# A minibinder against a thiol:disulfide interchange protein

A tyrosine following a pair of glycines marks this site on the target, a thiol:disulfide interchange protein. Its loop offers an aromatic ring beside exposed backbone, and the 65-residue, three-helix binder lies against both.

Target sequence: MSVLRRLTWLAFPLLSMAFNVQANTAPAQLNKAELEQRFSKLGLQVEEIKPSDINGLLEVQTSGGVLFSSPDGEHFIAGTLYALDGNGGYVDVLAKRQAPLNAKKIAALQDSMIEFKAPNEKYAITVFTDITCGYCVRLHSQIKEYNDLGITVRYLAYPRQGPQGQVADQMAAIWCSNDPKTAMHDAKVNRKTITADKDIAQCQKTIAQHYMLGHELGISGTPAIFLPNGEMVGGYLPAPQLLQRLQATQ

Starting binder: DDDDEDTYGGPPPARAAYAVLRARARGGDPDALEWAEHQISMLNVAQRFELEGLLAFADRLARRQ

Backbone model:
Amino acid sequence: MSVLRRLTWLAFPLLSMAFNVQANTAPAQLNKAELEQRFSKLGLQVEEIKPSDINGLLEVQTSGGVLFSSPDGEHFIAGTLYALDGNGGYVDVLAKRQAPLNAKKIAALQDSMIEFKAPNEKYAITVFTDITCGYCVRLHSQIKEYNDLGITVRYLAYPRQGPQGQVADQMAAIWCSNDPKTAMHDAKVNRKTITADKDIAQCQKTIAQHYMLGHELGISGTPAIFLPNGEMVGGYLPAPQLLQRLQATQ
Amino acid sequence: DDDDEDTYGGPPPARAAYAVLRARARGGDPDALEWAEHQISMLNVAQRFELEGLLAFADRLARRQ
């Protein structure tokens, strides 16, 4: 009677203890799921989580840009991370990291750009443009000022309403013109409706390809100016100020 | 001096904050408002959070006076 009771009692507790040793699961997987849950309530889909350059902060790449978060997701920072350069200056860490990737992707589409070449070219920029955007029209009206400073301007299409629609079709007609440079000027400055000279279906595919690249590069508005090193300037800059930025990137 | 700062080349959220504050200081001048709207339109969602914080801080400073 005591032997059976002793044997039963010892086996049961040991087996129960063995099944309870699973509390220490991989924290990184749990943190990702928790961060995804918390940021989704802000309308942000988490795409990647990695350590930031600041110990104790995570870099959270989202559908709406990059945020910095505590590991538990209780706190976040919306801000620009700078690295000190040792000379009294500073560098935007994320922008510097992204620039060479941007440059490679943009170069892959160079054959389908509309180019306004400077006679004495020193620099070339890429501009994602929408023909209906006010500052896109302003940039284009000043194309000679850019060219006179040695700045070639290359256009990629970014119809802000999407890769299909009325503006996308108007831009496809420009790309399918026998003279795309004149068609671009007429559409932006003279507000003309452009008639395609070629089968528009192929240029509709080109416009969609340009749009998808712009979206992948994180463009939120137009004009979006990219320097030769792939750094995004943001929006519109007048030619003299753009030249200063180009000279500073040497 | 202030007239040349329209083309401030700082980070996108700081450019947008500067453009907004300058438009307010000029009594909502239509050209200054258009420039501020352009700068805001270039921001992603994370950068708009940063802008909101910059403007909220500026507003708190103005209320303390």

All structures here are modelled, and every effect on binding comes from calculation rather than experiment.

That tyrosine is the target's Tyr236. The binder's helix 2 meets it and the target's Tyr135, while helix 3 begins against the target's Gly64. Each design is made from the template, the best binder so far, and compared with it.

## Helix 2 and the start of helix 3

M42L replaces the binder's Met42, which lies against the target's Gly221, Thr222, Ala224, Gly234 and Gly235. Binding is predicted to worsen sharply. The design has no reliable pose, but branched leucine may fit this glycine-lined surface less well than slender methionine.

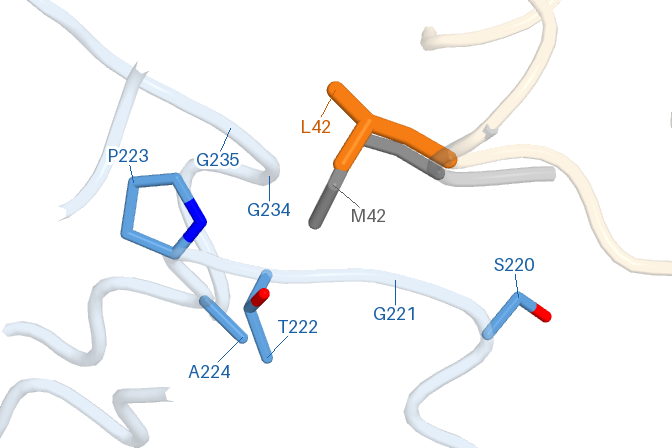
M42L near the target's Gly221, Thr222, Gly234 and Gly235, with the old side chain gray, the new one orange and target residues blue. Here and below, any dashes link polar atoms that lie close in one sampled model; some don't hold up in repeat predictions, and the text doesn't count them.

W35Y, A46Y and E50D come together. The binder's Trp35 touches the target's Tyr135 and Tyr236, Ala46 meets Gly64, Gly65 and Leu67, and Glu50 rests on Ala78 and Gly79 while hydrogen-bonding to Thr80. This design is expected to bind far less tightly than the template. Its placement is uncertain. A ring at position 46 could crowd the target, though no substitution can be singled out.

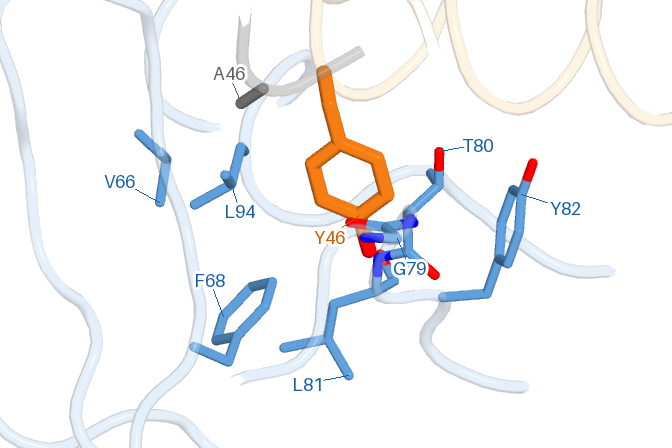
A46Y, laid onto the earlier design's pose, near the target's Val66, Gly79, Thr80 and Tyr82.

W35N and M42I alter the binder's tryptophan on the two target tyrosines and its methionine on the glycine-rich loops. With both in place, binding is expected to decrease. No dependable pose emerges; the lost ring, the branched isoleucine or both could be responsible.

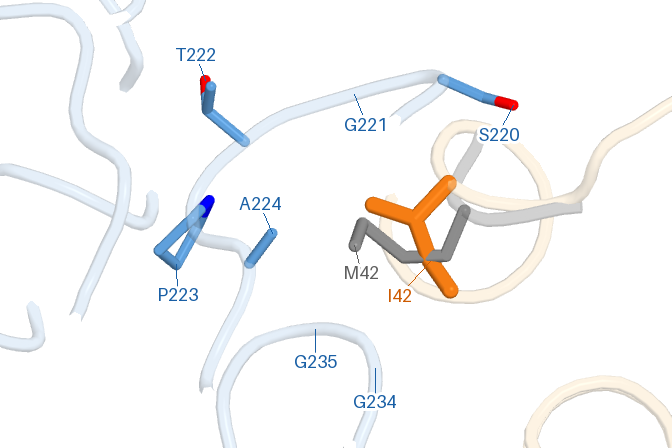
M42I beside the target's Gly221, Thr222, Gly234 and Gly235.

A46K changes only the binder's Ala46, whose backbone hydrogen-bonds to the target's Gly64 next to Gly65 and Leu67. The modelled interaction is greatly weakened, and no clear pose remains. A long, charged side chain probably suits this close, largely nonpolar spot poorly.

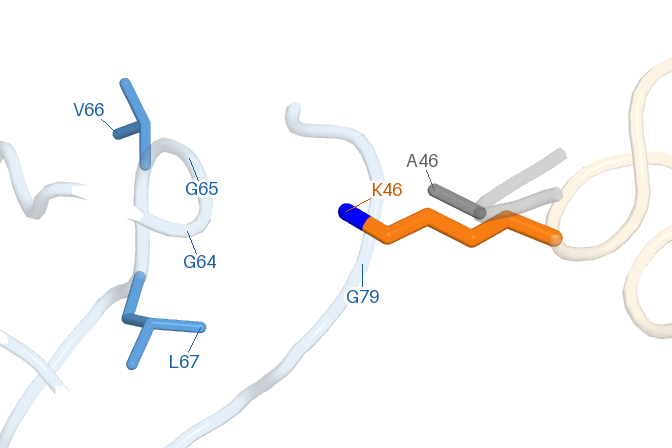
A46K beside the target's Gly64, Gly65, Val66 and Leu67.

## Helix 1 at the rim

R15Q replaces the binder's Arg15, which only grazes the target from Val233 to Leu237. Predicted binding stays put, and the template is unchanged. Glutamine brushes the target's Gly234 and Arg245, suggesting that a positive charge is dispensable here.

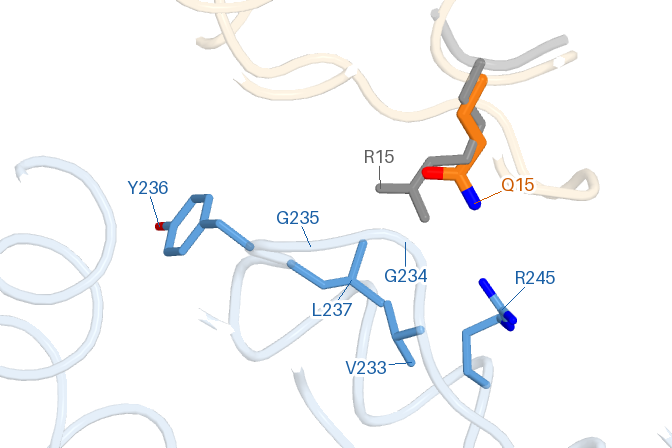
R15Q near the target's Val233 to Leu237 and Arg245.

R15Y puts a ring in place of the same lightly touching arginine. Computed binding worsens, with no trustworthy pose. Since glutamine is tolerated, this rim may accept flexible polar side chains more readily than a rigid aromatic one.

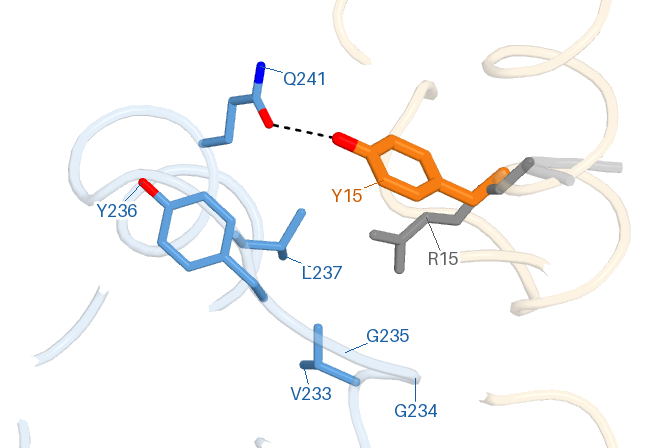
R15Y near the target's Val233 to Leu237 and Gln241.

## The Gly64 patch and the two tyrosines

A46V enlarges the binder's alanine on the target's Gly64, Gly65 and Leu67. The design is predicted to bind more tightly, and it becomes the template. Valine keeps the backbone hydrogen bond and also reaches the target's Leu44, Val66 and Ala78. It likely fills a small nonpolar hollow, enough to outweigh the loss of the hydrogen bonds from the binder's Glu50 to Thr80.

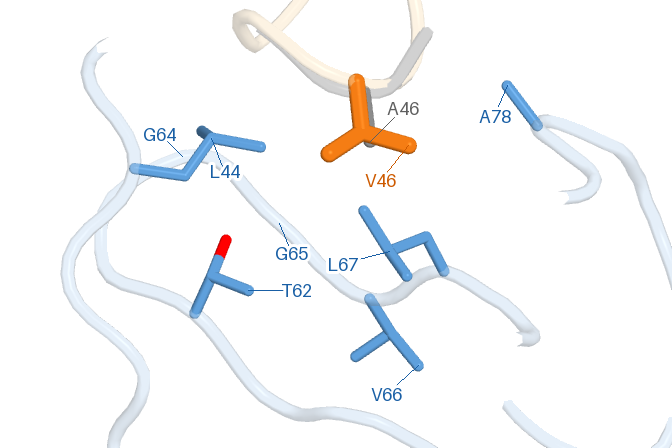
A46V among the target's Leu44, Gly64, Val66, Leu67 and Ala78.

H38K replaces the binder's His38, which sits against the target's Tyr135, Gly235 and Tyr236 and hydrogen-bonds to the Tyr236 backbone. Binding is expected to fall steeply. The model finds no firm pose. Lysine can donate a hydrogen bond, but presumably cannot reproduce the fit of a compact ring.

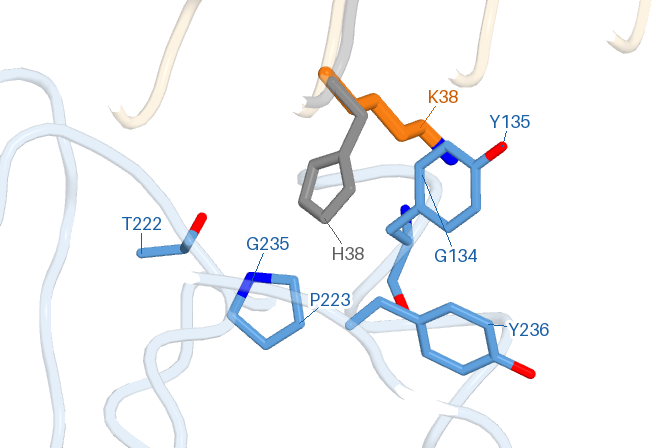
H38K, laid onto the earlier design's pose, near the target's Tyr135, Gly235 and Tyr236.

H38F exchanges that histidine, with its tyrosine contacts and hydrogen bond, for a nonpolar ring. The predicted interaction is severely weakened, again without a reliable pose. Phenylalanine's side chain cannot make the hydrogen bond, so the two designs suggest that this position needs ring shape and polarity together.

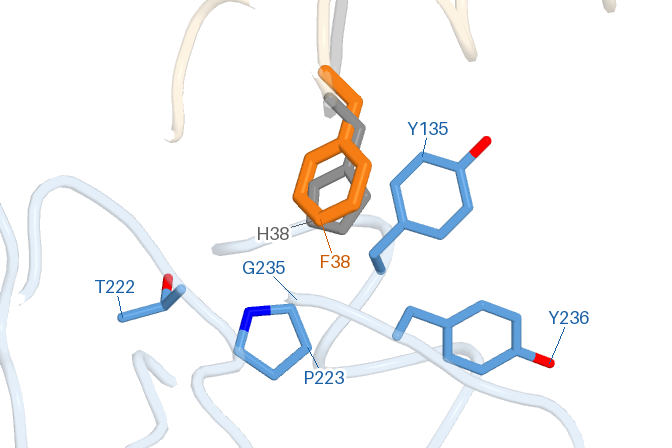
H38F near the target's Tyr135, Gly235 and Tyr236.

V46I adds a carbon to the binder's Val46, which nestles among the target's Leu44, Gly64 to Leu67, and Ala78. Modelled binding holds level, and valine stays. Isoleucine keeps the backbone hydrogen bond and nearly the same neighbours, so the extra bulk seems to fit without adding anything.

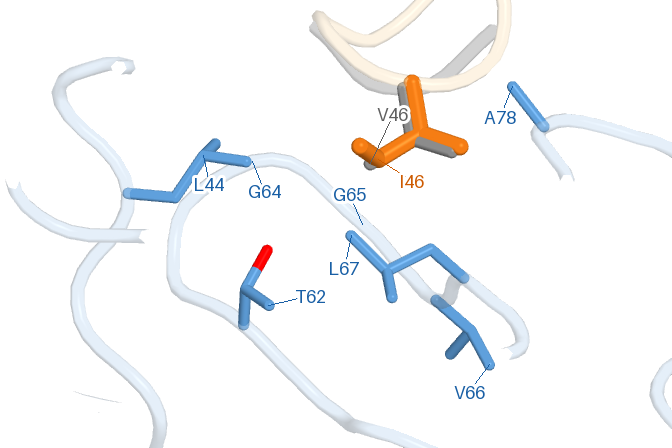
V46I among the target's Leu44, Gly65, Val66, Leu67 and Ala78.

## Helix 3 and the binder's outer faces

A25R, A32S and V45Q arrive together. Neither binder alanine has a steady target contact, while Val45 touches the target's Leu44 and shares a backbone hydrogen bond with Gly64. Predicted binding improves, and all three substitutions enter the template.

Gln45 keeps those contacts and adds a hydrogen bond to the backbone of the target's Leu42, whereas Arg25 and Ser32 stay off the interface. The binder's Tyr8 also settles against the target's Leu237, Pro238 and Gln241. The new contacts plausibly help, but the credit belongs to the combination.

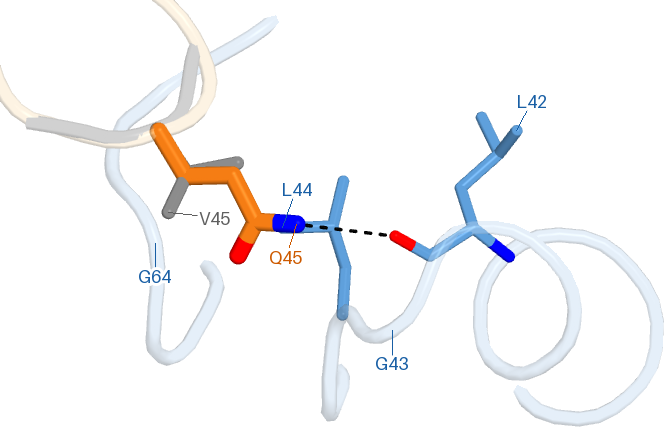
V45Q beside the target's Leu42, Gly43, Leu44 and Gly64.

F49L and F57Y change the binder's Phe49, now resting on the target's Leu42 and Phe76, and Phe57, which has no lasting target contact. This design is computed to bind more tightly, and both substitutions carry forward. Leu49 keeps only Phe76, Tyr57 stays clear, and the binder's Arg15 loses a hydrogen bond it had formed to the target's Val233 backbone. These contacts do not explain the gain.

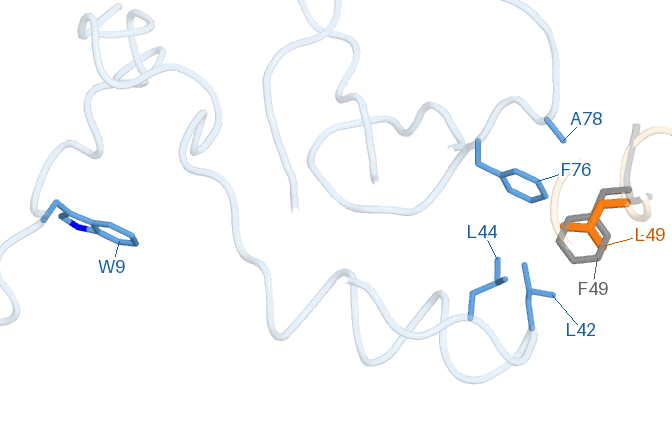
F49L near the target's Leu42, Leu44, Phe76 and Ala78.

W35F and Q45P replace the binder's Trp35, on the target's Tyr135 and Tyr236, and Gln45, on Leu44 and Gly64. Binding is expected to decrease. Phe35 reaches only Tyr135, and Pro45 touches Gly64 without the backbone hydrogen bond, consistent with proline's lack of an amide hydrogen. The binder's His38 also loses Gly235, and its Arg15 approaches the like-charged target Arg245. Either substitution could contribute.

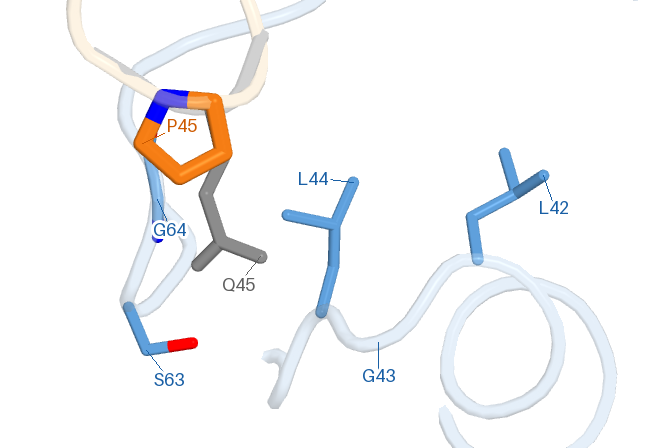
Q45P beside the target's Leu42, Gly43, Leu44 and Gly64.

Y18R changes the binder's Tyr18 in helix 1, which makes no steady contact with the target. The modelled interaction is strengthened, and Arg18 joins the template. Arginine makes no steady contact either, so the interface offers no direct explanation; an effect on the binder's fold or charge is possible.

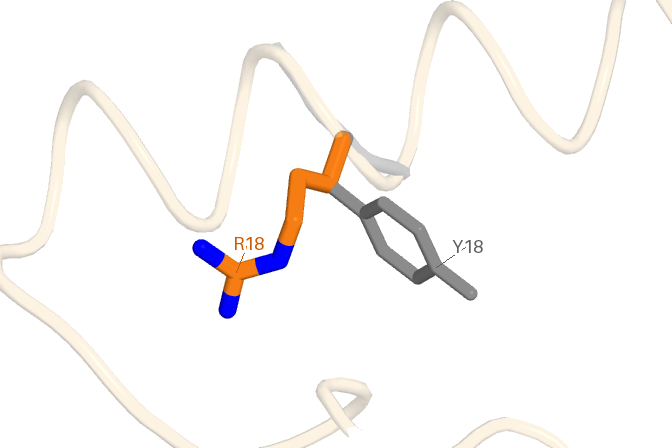
Y18R, with no target residue close enough to be drawn.

## Along helix 2 and the following loop

W35V shrinks the binder's Trp35, which spans the target's Tyr135 and Tyr236. Predicted binding drops sharply. Valine merely skims Tyr135 and misses Tyr236. This lone substitution supports the inference that a broad ring is needed to reach both, in keeping with the earlier combinations that removed it.

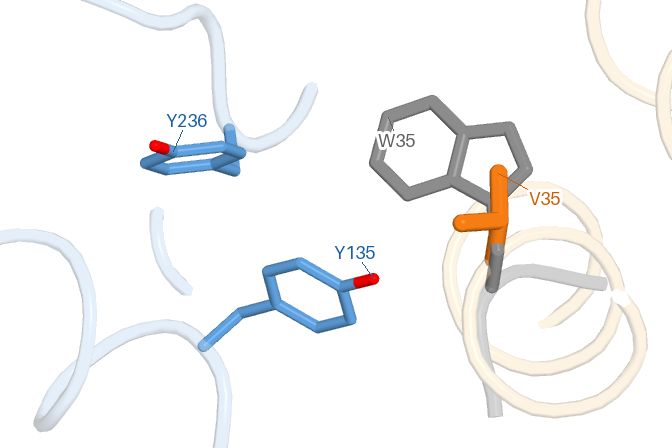
W35V beside the target's Tyr135 and Tyr236.

E37Q removes the charge from the binder's Glu37, which has no regular partner on the target. Computed binding holds, and the template keeps glutamate. Glutamine also stays off the interface, which probably accounts for the indifference.

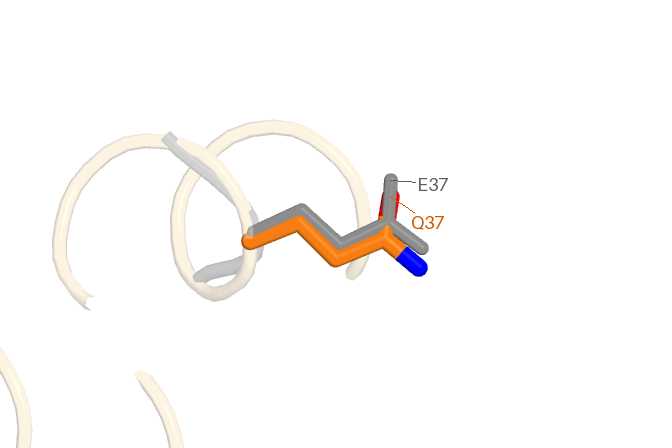
E37Q, with no target residue near enough to be shown.

L43F and Q45L come as a pair. The binder's Leu43 grazes the target's Ser220, while Gln45 touches Leu44 and, in this template, hydrogen-bonds to the backbones of Leu42, Gly43 and Gly64. The design is predicted to bind much less tightly and has no settled pose. Leucine cannot supply glutamine's side-chain hydrogen bonds, and phenylalanine may crowd the loop, but their effects cannot be separated.

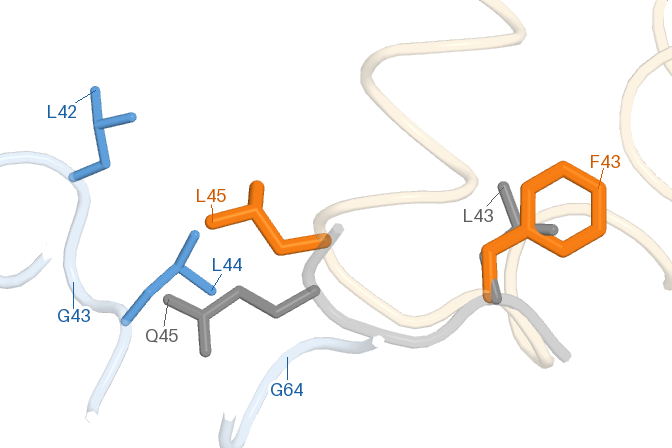
Q45L and L43F, with the target's Leu42, Gly43, Leu44 and Gly64.

M42Q makes a polar residue of the binder's Met42, still lying on the target's Gly221, Thr222, Ala224, Gly234 and Gly235. Binding is expected to stay level, so methionine remains. Glutamine keeps the glycine contacts, loses Ala224 and hydrogen-bonds to the Thr222 and Gly235 backbones, while the binder's Arg15 gains a hydrogen bond to the Gly234 backbone. Unlike leucine and isoleucine, glutamine is slim until its tip, suggesting that shape matters more here than hydrophobicity.

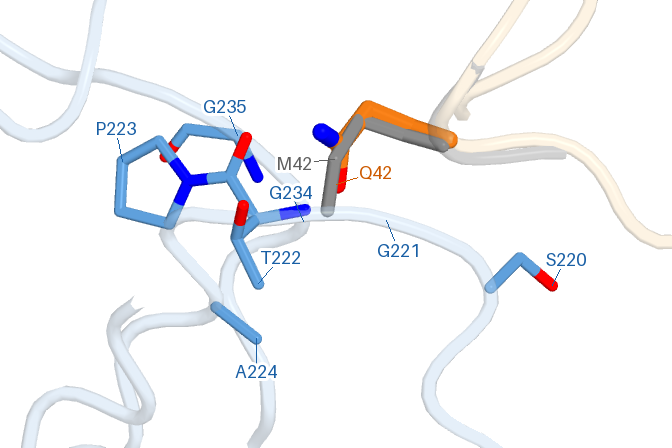
M42Q beside the target's Gly221, Thr222, Ala224, Gly234 and Gly235.

## The whole interface

The best design carries Y18R, A25R, A32S, V45Q, A46V, F49L and F57Y. It is predicted to bind far better than the starting binder, with a confidently modelled interface.

Final binder: DDDDEDTYGGPPPARAARAVLRARRRGGDPDSLEWAEHQISMLNQVQRLELEGLLAYADRLARRQ

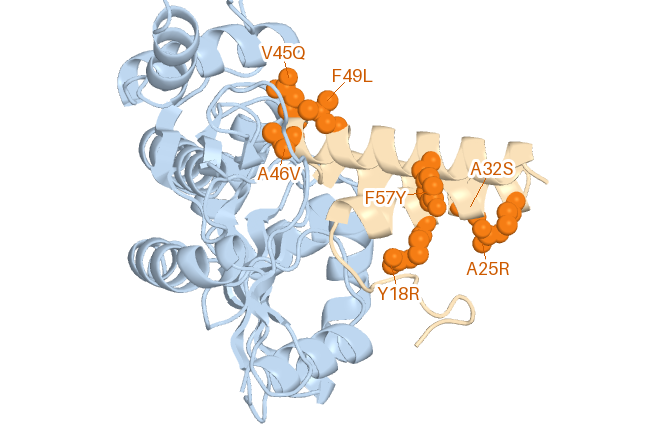
The final complex, with the target pale blue, the binder pale orange and side chains that differ from the start as orange spheres.

On the binder's helix 2, the predictions favor tryptophan at 35 and histidine at 38 against the target's Tyr135 and Tyr236, with histidine hydrogen-bonding to the Tyr236 backbone. Position 42 calls for a long, slim side chain, methionine or glutamine, over the glycine-rich loops.

On helix 3, they favor backbone hydrogen bonds from positions 45 and 46 to the target's Gly64, with valine or isoleucine at 46. Glutamine at 45 and leucine at 49 also feature, though each arrived with other substitutions. Around the edges, the binder's Tyr8 rests on the target's Leu237, Pro238 and Gln241, and its Glu34 forms a salt bridge with Arg138.

The predictions argue against valine at binder position 35, lysine or phenylalanine at 38, leucine at 42, lysine at 46 and tyrosine at 15. Isoleucine at 42, proline or leucine at 45 and tyrosine at 46 are also suspect, on the weaker evidence of combined substitutions.